# Shaping a minibinder against an actinomycete ester cyclase

A lysine stands out in this binding site, a charged residue on a strand amid largely nonpolar and aromatic side chains. The target is an ester cyclase from Actinomycetes, possibly one domain of a larger protein, and the binder is a helical minibinder of 71 residues. All structures and effects on binding described here are computed, not measured, and may be mistaken.

Target sequence: MSGPAEAVSTRNAEVVRRYLRVFETRNVAELVAEDVLVHGATSHVRGRHHPEQAVLTPGLSNCRVQVDDFFAAADRVSVACTLTYTHDRSGKDLTMSGLKSYRLHDGRVVEFWGETDLYGMLRQAGLLPEQIPSF

Starting binder sequence: MTEEELKDVLREFRKGASSGLAKVVEKYGDKPDVYKFAAKLFLKNFFGIEVEEISEEDAREVANRISATFF

Predicted structure:
Amino acid sequence: MSGPAEAVSTRNAEVVRRYLRVFETRNVAELVAEDVLVHGATSHVRGRHHPEQAVLTPGLSNCRVQVDDFFAAADRVSVACTLTYTHDRSGKDLTMSGLKSYRLHDGRVVEFWGETDLYGMLRQAGLLPEQIPSF
Amino acid sequence: MTEEELKDVLREFRKGASSGLAKVVEKYGDKPDVYKFAAKLFLKNFFGIEVEEISEEDAREVANRISATFF
């Protein structure tokens, strides 16, 4: 890392890599600003309590994130990932792809966007009506 | 739920799934009817899926997952 801009982006990358482990560490408050702005697939919300609640994942176990692609530059970090869980009620293993974008300020996430394959996850869990073509 | 309560619930959900569900639960309580309504509405609005009947257990899970995608 050779310059101030590279040092900042390297620090930001480390913050996000730690954030991707919060299902295990639960340390959202160390990494995310209190007034974080969140752009979820279904809601735009403000406040750190939102991601703090989201990482609790009631009804899911063994939650982990695999990084498939990762890019950091300036105050931004972009992640392509695969989330894996066990669905407790059915015992099924679930996977859900995700695209996440993070904006950081002073080493904390202040804004993020997330798109995930929620439909696919719900289908794998058996929570959607059967969709078999009529013949 | 009364007609007036249903109108109020619909108004909150139009503002956003996560904030709407949280406000409705705060105001009307953590009740099966709230979650069943939310799950049916969210499945229709976000995935185009019509559901006539849904168990309380499934409804809670569906509604909470759809409203809480903030990782």
């Amino acid at each position: 890392m050779s310059g101030p801009a590279e040092a900042v982006s390297t620090r930001n990358a480390e913050v996000v890599r730690r954030y991707l482990r919060v299902f295990e560490t639960r340390n959202v408050a160390e990494l995310v600003a209190e007034d974080v702005l969140v752009h979820g697939a279904t809601s735009h919300v403000r406040g750190r309590h939102h991601p703090e609640q989201a990482v609790l994942t009631p009804g899911l176990s063994n939650c982990r994130v695999q990084v498939d692609d990762f890019f950091a530059a300036a105050d931004r970090v972009s992640v392509a990932c695969t989330l894996t869980y066990t669905h407790d009620r059915s015992g099924k293993d679930l996977t859900m792809s995700g695209l996440k974008s993070y904006r950081l300020h002073d080493g904390r996430v202040v804004e993020f966007w997330g798109e995930t394959d929620l439909y696919g996850m719900l289908r794998q869990a058996g929570l959607l009506p059967e969709q078999i073509p009529s013949f | 739920m009364t007609e007036e309560e249903l109108k109020d619930v619909l108004r909150e959900f139009r503002k956003g799934a996560s904030s709407g569900l949280a406000k409705v639960v705060e105001k009307y309580g953590d009740k099966p009817d709230v979650y069943k309504f939310a799950a049916k509405l969210f499945l229709k609005n976000f995935f185009g899926i019509e559901v006539e009947e849904i168990s309380e257990e499934d409804a809670r899970e569906v509604a909470n997952r759809i409203s809480a995608t903030f990782f």

In the starting model, the binder's terminal F71 reaches that lysine, K100. Binder helix 4 runs past target H87, R89 and L127, while helix 3 and the following loop cover target L118, Y119 and P129. Each candidate makes one swap in the parent, the best design so far, and is compared with it.

## 1. Position 62

Swapping V to S at position 62 is expected to reduce affinity sharply. In the parent, this helix 4 valine rests against target L127. The serine candidate cannot be placed reliably on the target, so its contacts are unknown. A small polar side chain is probably a poor partner for leucine.

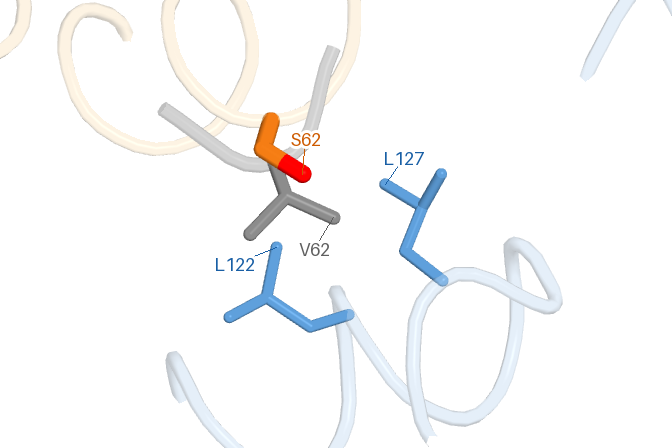
V to S at position 62 near target L122 and L127, with the old side chain gray, the new one orange and target residues blue. Dashes in these pictures mark polar contacts in a single prediction; a bond that most other predictions lack is treated as absent in the text.

## 2. Position 61

E to K at position 61 is predicted to be strongly deleterious. The helix 4 glutamate hydrogen-bonds to target H87, forms a salt bridge with R89 and touches L127. No trustworthy binding mode emerges with lysine, plausibly because it brings a positive charge up to the target's arginine.

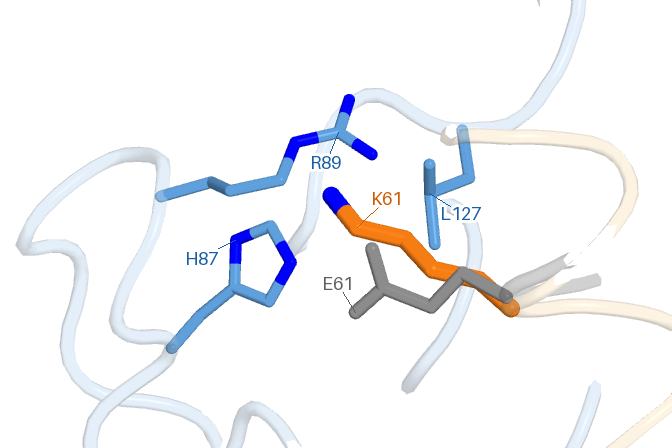
E to K at position 61, laid onto the parent's pose, with target H87, R89 and L127.

## 3. Position 66

The prediction for I to L at position 66 is neutral. Either helix 4 residue lies against target L118 and L122 and makes a backbone hydrogen bond to T42. The two isomers appear interchangeable in this setting, and the parent keeps isoleucine.

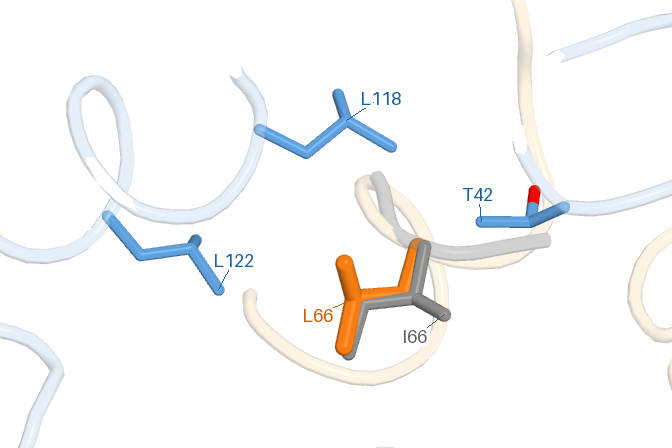
I to L at position 66, with target T42, L118 and L122.

## 4. Position 65

Changing R to M at position 65 is expected to enhance affinity greatly. The helix 4 arginine hydrogen-bonds to the backbone of target P58, but otherwise lies among nonpolar L60, M121 and L122. Methionine gives up the bond, keeps those neighbours and adds target A125 and L127.

Burying a charge is costly, so a long, flexible, uncharged side chain likely suits this patch better. This candidate becomes the parent.

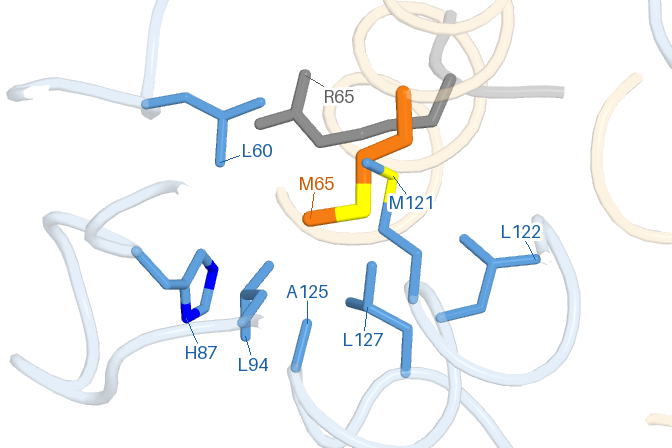
R to M at position 65, with target residues including L60, M121, L122, A125 and L127.

## 5. Position 68

With A to K at position 68, affinity is expected to fall. The helix 4 alanine only brushes target A54, T57, L60 and Y85. Lysine presses against A54, T57 and Y85 and hydrogen-bonds to the backbones of target A54 and L56. These added contacts may not repay the cost of stripping water from a charged group.

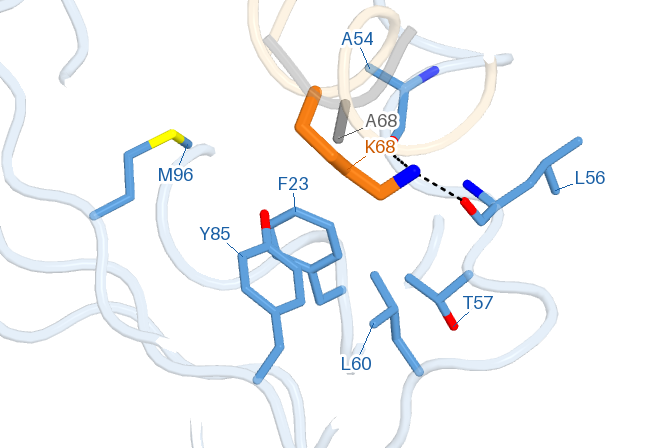
A to K at position 68, with target residues including A54, L56, T57 and Y85.

## 6. Position 66

On the parent carrying M65, I to L at position 66 is predicted to be deleterious. Isoleucine now just grazes target L118, whereas leucine contacts L118 and L122 and makes the backbone hydrogen bond to T42. The contacts do not explain the decline. A swap that is neutral in one parent evidently needs retesting in another.

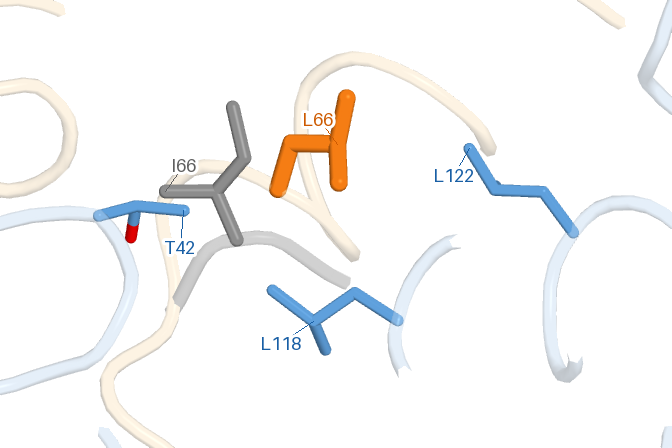
I to L at position 66, with target T42, L118 and L122.

## 7. Position 43

A large loss of affinity is predicted for L to R at position 43. The helix 3 leucine sits at the fringe of target L122 and L128, and arginine finds no lasting partner. The binder shifts: its V62 gains target L122, but its F46 leaves T42 and its I49 leaves P129. Despite its light contact, the leucine may help hold helix 3 in position.

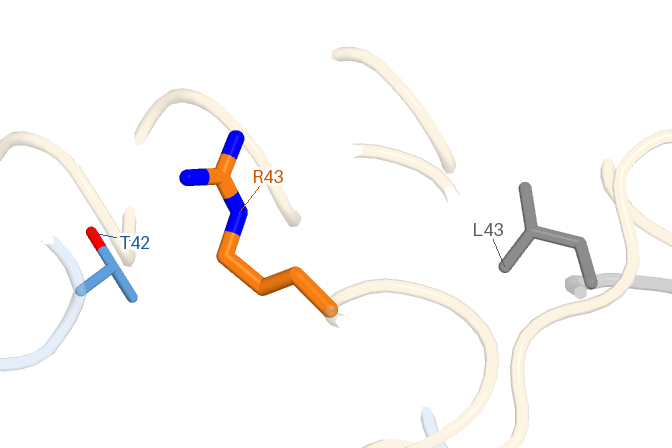
L to R at position 43, with the parent laid onto the new pose and target T42 drawn.

## 8. Position 71

Replacing F with L at position 71 is expected to reduce affinity. The terminal phenylalanine fills a pocket lined by target Y19, L20, V22, F23, V55, V65, L83 and K100, and its backbone hydrogen-bonds to K100.

Leucine keeps F23 and V55 but otherwise settles against target P51 and A54, without the K100 bond. Binder F70 also loses target V38. The pocket seems to need the bulk of the ring.

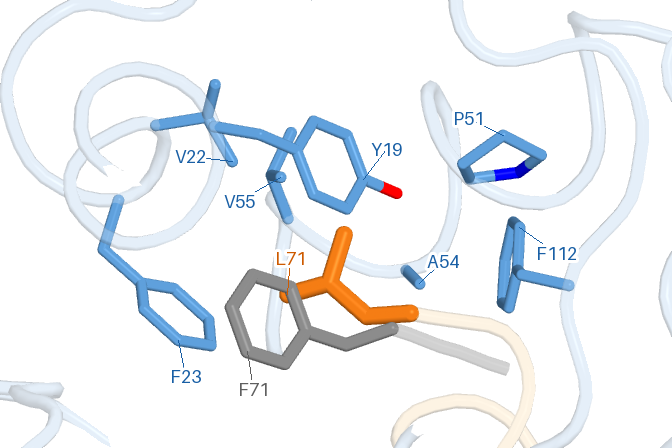
F to L at position 71, with target residues including Y19, V22, F23, P51, A54 and V55.

## 9. Position 61

Made in the M65 parent, E to K at position 61 is expected to reduce affinity severely. The glutamate's links to target H87 and R89 are present in this parent too, and the lysine candidate again has no dependable placement. The improved packing at position 65 apparently cannot offset the charge reversal.

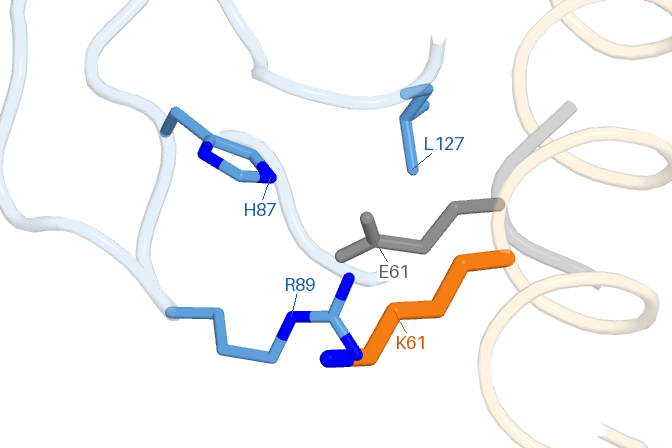
E to K at position 61, superposed on the parent's pose, with target H87, R89 and L127.

## 10. Position 46

F to M at position 46 is predicted to be beneficial. The helix 3 phenylalanine leans on target A41 and T42, which methionine touches only lightly. Elsewhere, binder M65 gains target H87, and binder A68 forms a backbone hydrogen bond to Y85. The slimmer side chain may let helix 4 seat more closely. The swap is carried forward.

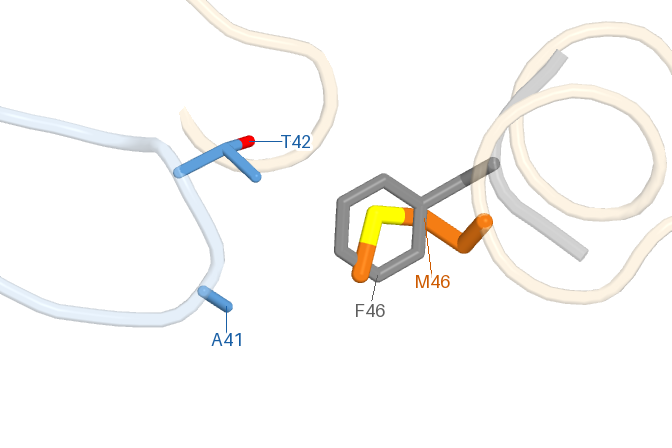
F to M at position 46, with target A41 and T42.

## 11. Position 22

Swapping A to I at position 22 is expected to enhance affinity. The helix 2 alanine has no consistent target contact, and isoleucine just reaches target Q53. Binder S18 gains contact with target A41, while binder F42 eases away from L118. A subtle repositioning could be responsible, though these small changes offer no firm explanation. I22 joins M46 and M65 in the parent.

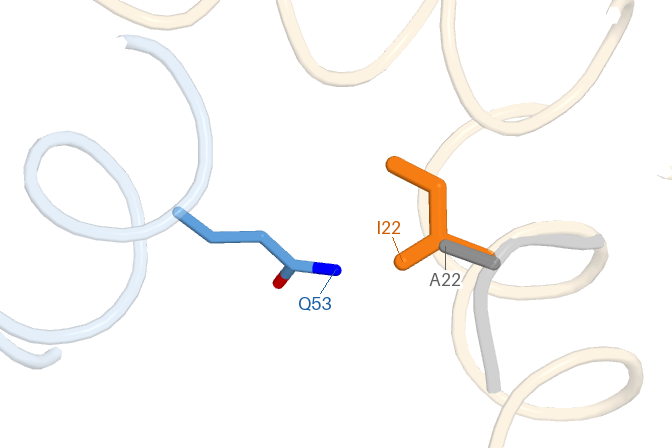
A to I at position 22, with target Q53.

## 12. Position 42

A deleterious effect is predicted for F to I at position 42. The helix 3 phenylalanine skims target L118 and L122, and isoleucine falls short of both. Binder M46 also loses target T42, and binder V62 loses L122. The ring may therefore matter as a support for other interface residues.

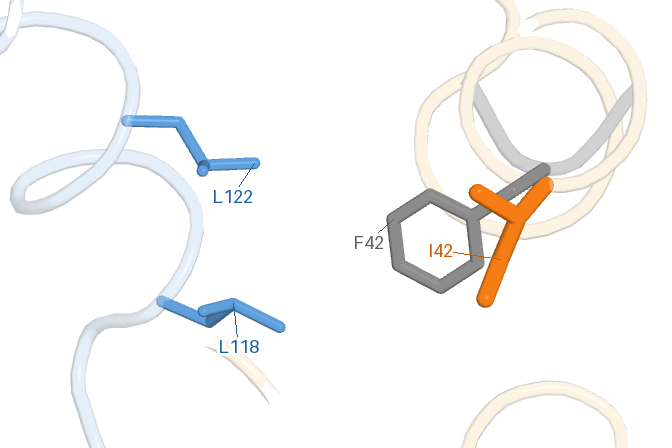
F to I at position 42, with target L118 and L122.

## 13. Position 61

In this parent, E to K at position 61 is predicted to be highly deleterious. This time the contacts can be read. Lysine retains target L127 but loses the glutamate's hydrogen bond to H87 and salt bridge with R89.

Binder D58 loses its own bridge to R89, and binder I49 and M65 part from target L128 and L60, respectively. Charge repulsion that unsettles the wider interface would fit all the lysine candidates at this position.

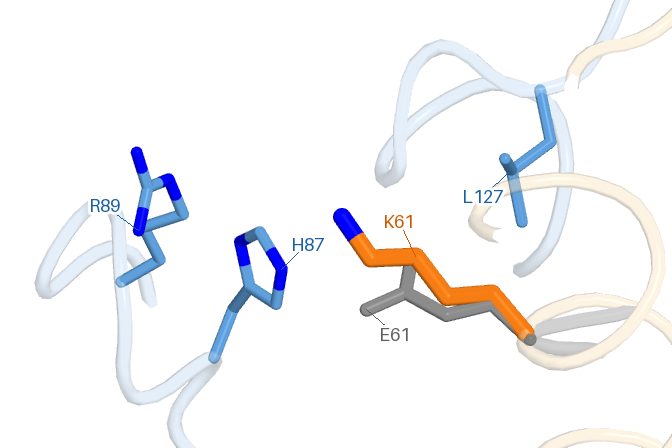
E to K at position 61, with target H87, R89 and L127.

## 14. Position 22

Going from I to Y at position 22 is expected to reduce affinity. Where isoleucine grazes target Q53, tyrosine lies against target H50 and hydrogen-bonds to it. Binder E61 also gains packing with target H87. These gains do not account for the outcome. Since isoleucine fares better than both alanine and tyrosine, a medium-sized nonpolar side chain may fit best.

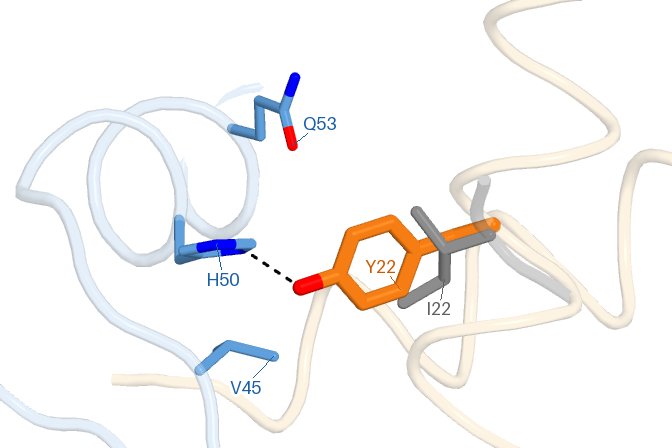
I to Y at position 22, with target V45, H50 and Q53.

## 15. Position 18

S to Y at position 18 is predicted to be neutral. The helix 2 serine touches target A41 and hydrogen-bonds to its backbone, while the serine's own backbone bonds to target S43. Tyrosine drops the A41 hydrogen bond, keeps the rest and reaches target L118.

Binder F42 also gains L118, but binder M46 loses target A41 and T42, and binder V62 loses L127. Gains and losses seem to cancel, and serine stays.

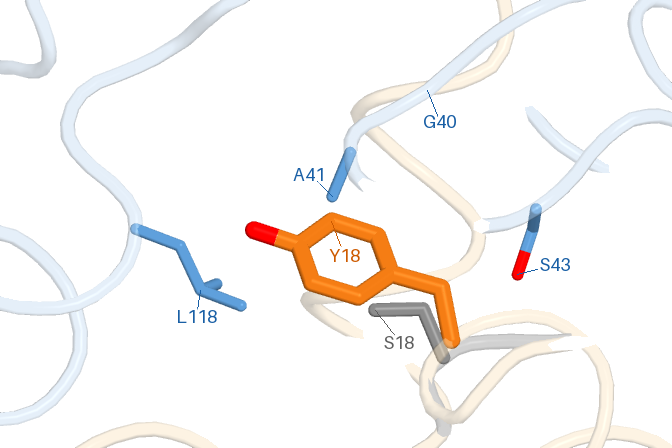
S to Y at position 18, with target G40, A41, S43 and L118.

## 16. Position 49

Affinity is expected to drop with I to G at position 49. The loop isoleucine nestles against target Y119, L128 and P129, and glycine has no side chain to take its place. Binder F47 picks up L128, apparently too little to compensate. Glycine may also loosen the loop.

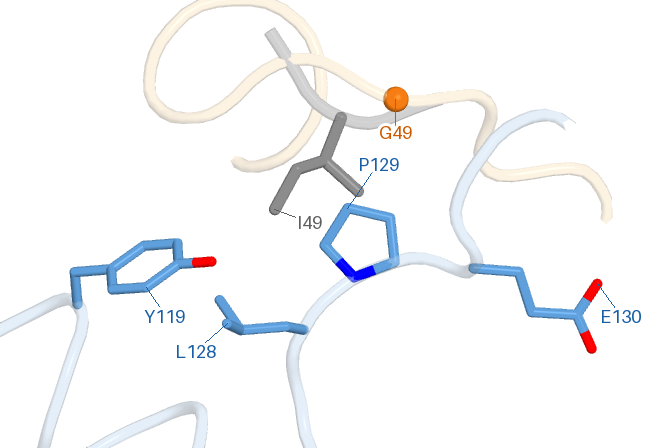
I to G at position 49, with target Y119, L128, P129 and E130.

## What this target wants from a binder

The best design is the one from candidate 11, which combines R to M at position 65, F to M at position 46 and A to I at position 22. Its interface is modelled with confidence, and its predicted affinity is far above that of the starting binder.

Final binder sequence: MTEEELKDVLREFRKGASSGLIKVVEKYGDKPDVYKFAAKLFLKNMFGIEVEEISEEDAREVANMISATFF

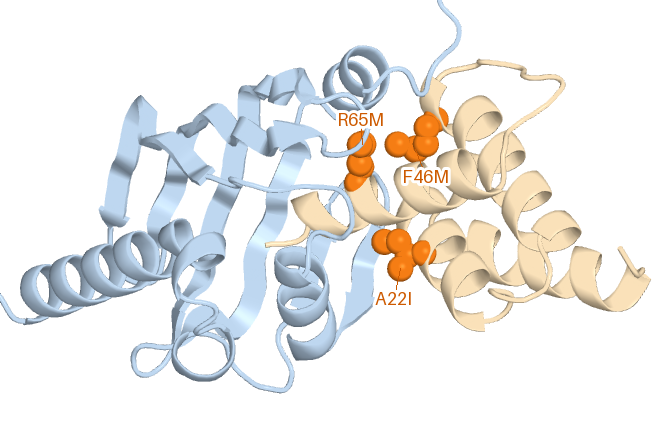
The final complex, with the target pale blue, the binder pale orange and side chains that differ from the start as orange spheres.

The predictions favor a largely nonpolar interface anchored by binder F71 and M65. Position 71 does better with an aromatic ring, which occupies the pocket by target Y19, F23 and L83 while the backbone bonds to K100 and Y102. Position 65 suits a long, uncharged side chain against target L60, M121, L122, A125 and L127. Beside it, the models favor an acid at position 61 facing target H87 and R89, with binder E57 and D58 also pairing with that arginine.

Around these anchors, the preferred binder residues are nonpolar: V62 against target L127, I49 against Y119, L128 and P129, and F42 and L43 in apparent supporting roles. Methionine is favored over phenylalanine at position 46, isoleucine suits positions 22 and 66, and position 18 tolerates serine or tyrosine.

The predictions argue against positive charge at binder positions 43, 61, 65 and 68, and against shrinking the side chains at 42, 49, 62 and 71. They also warn against choosing a swap for its new hydrogen bonds alone, since the fit of the whole interface appears to matter more.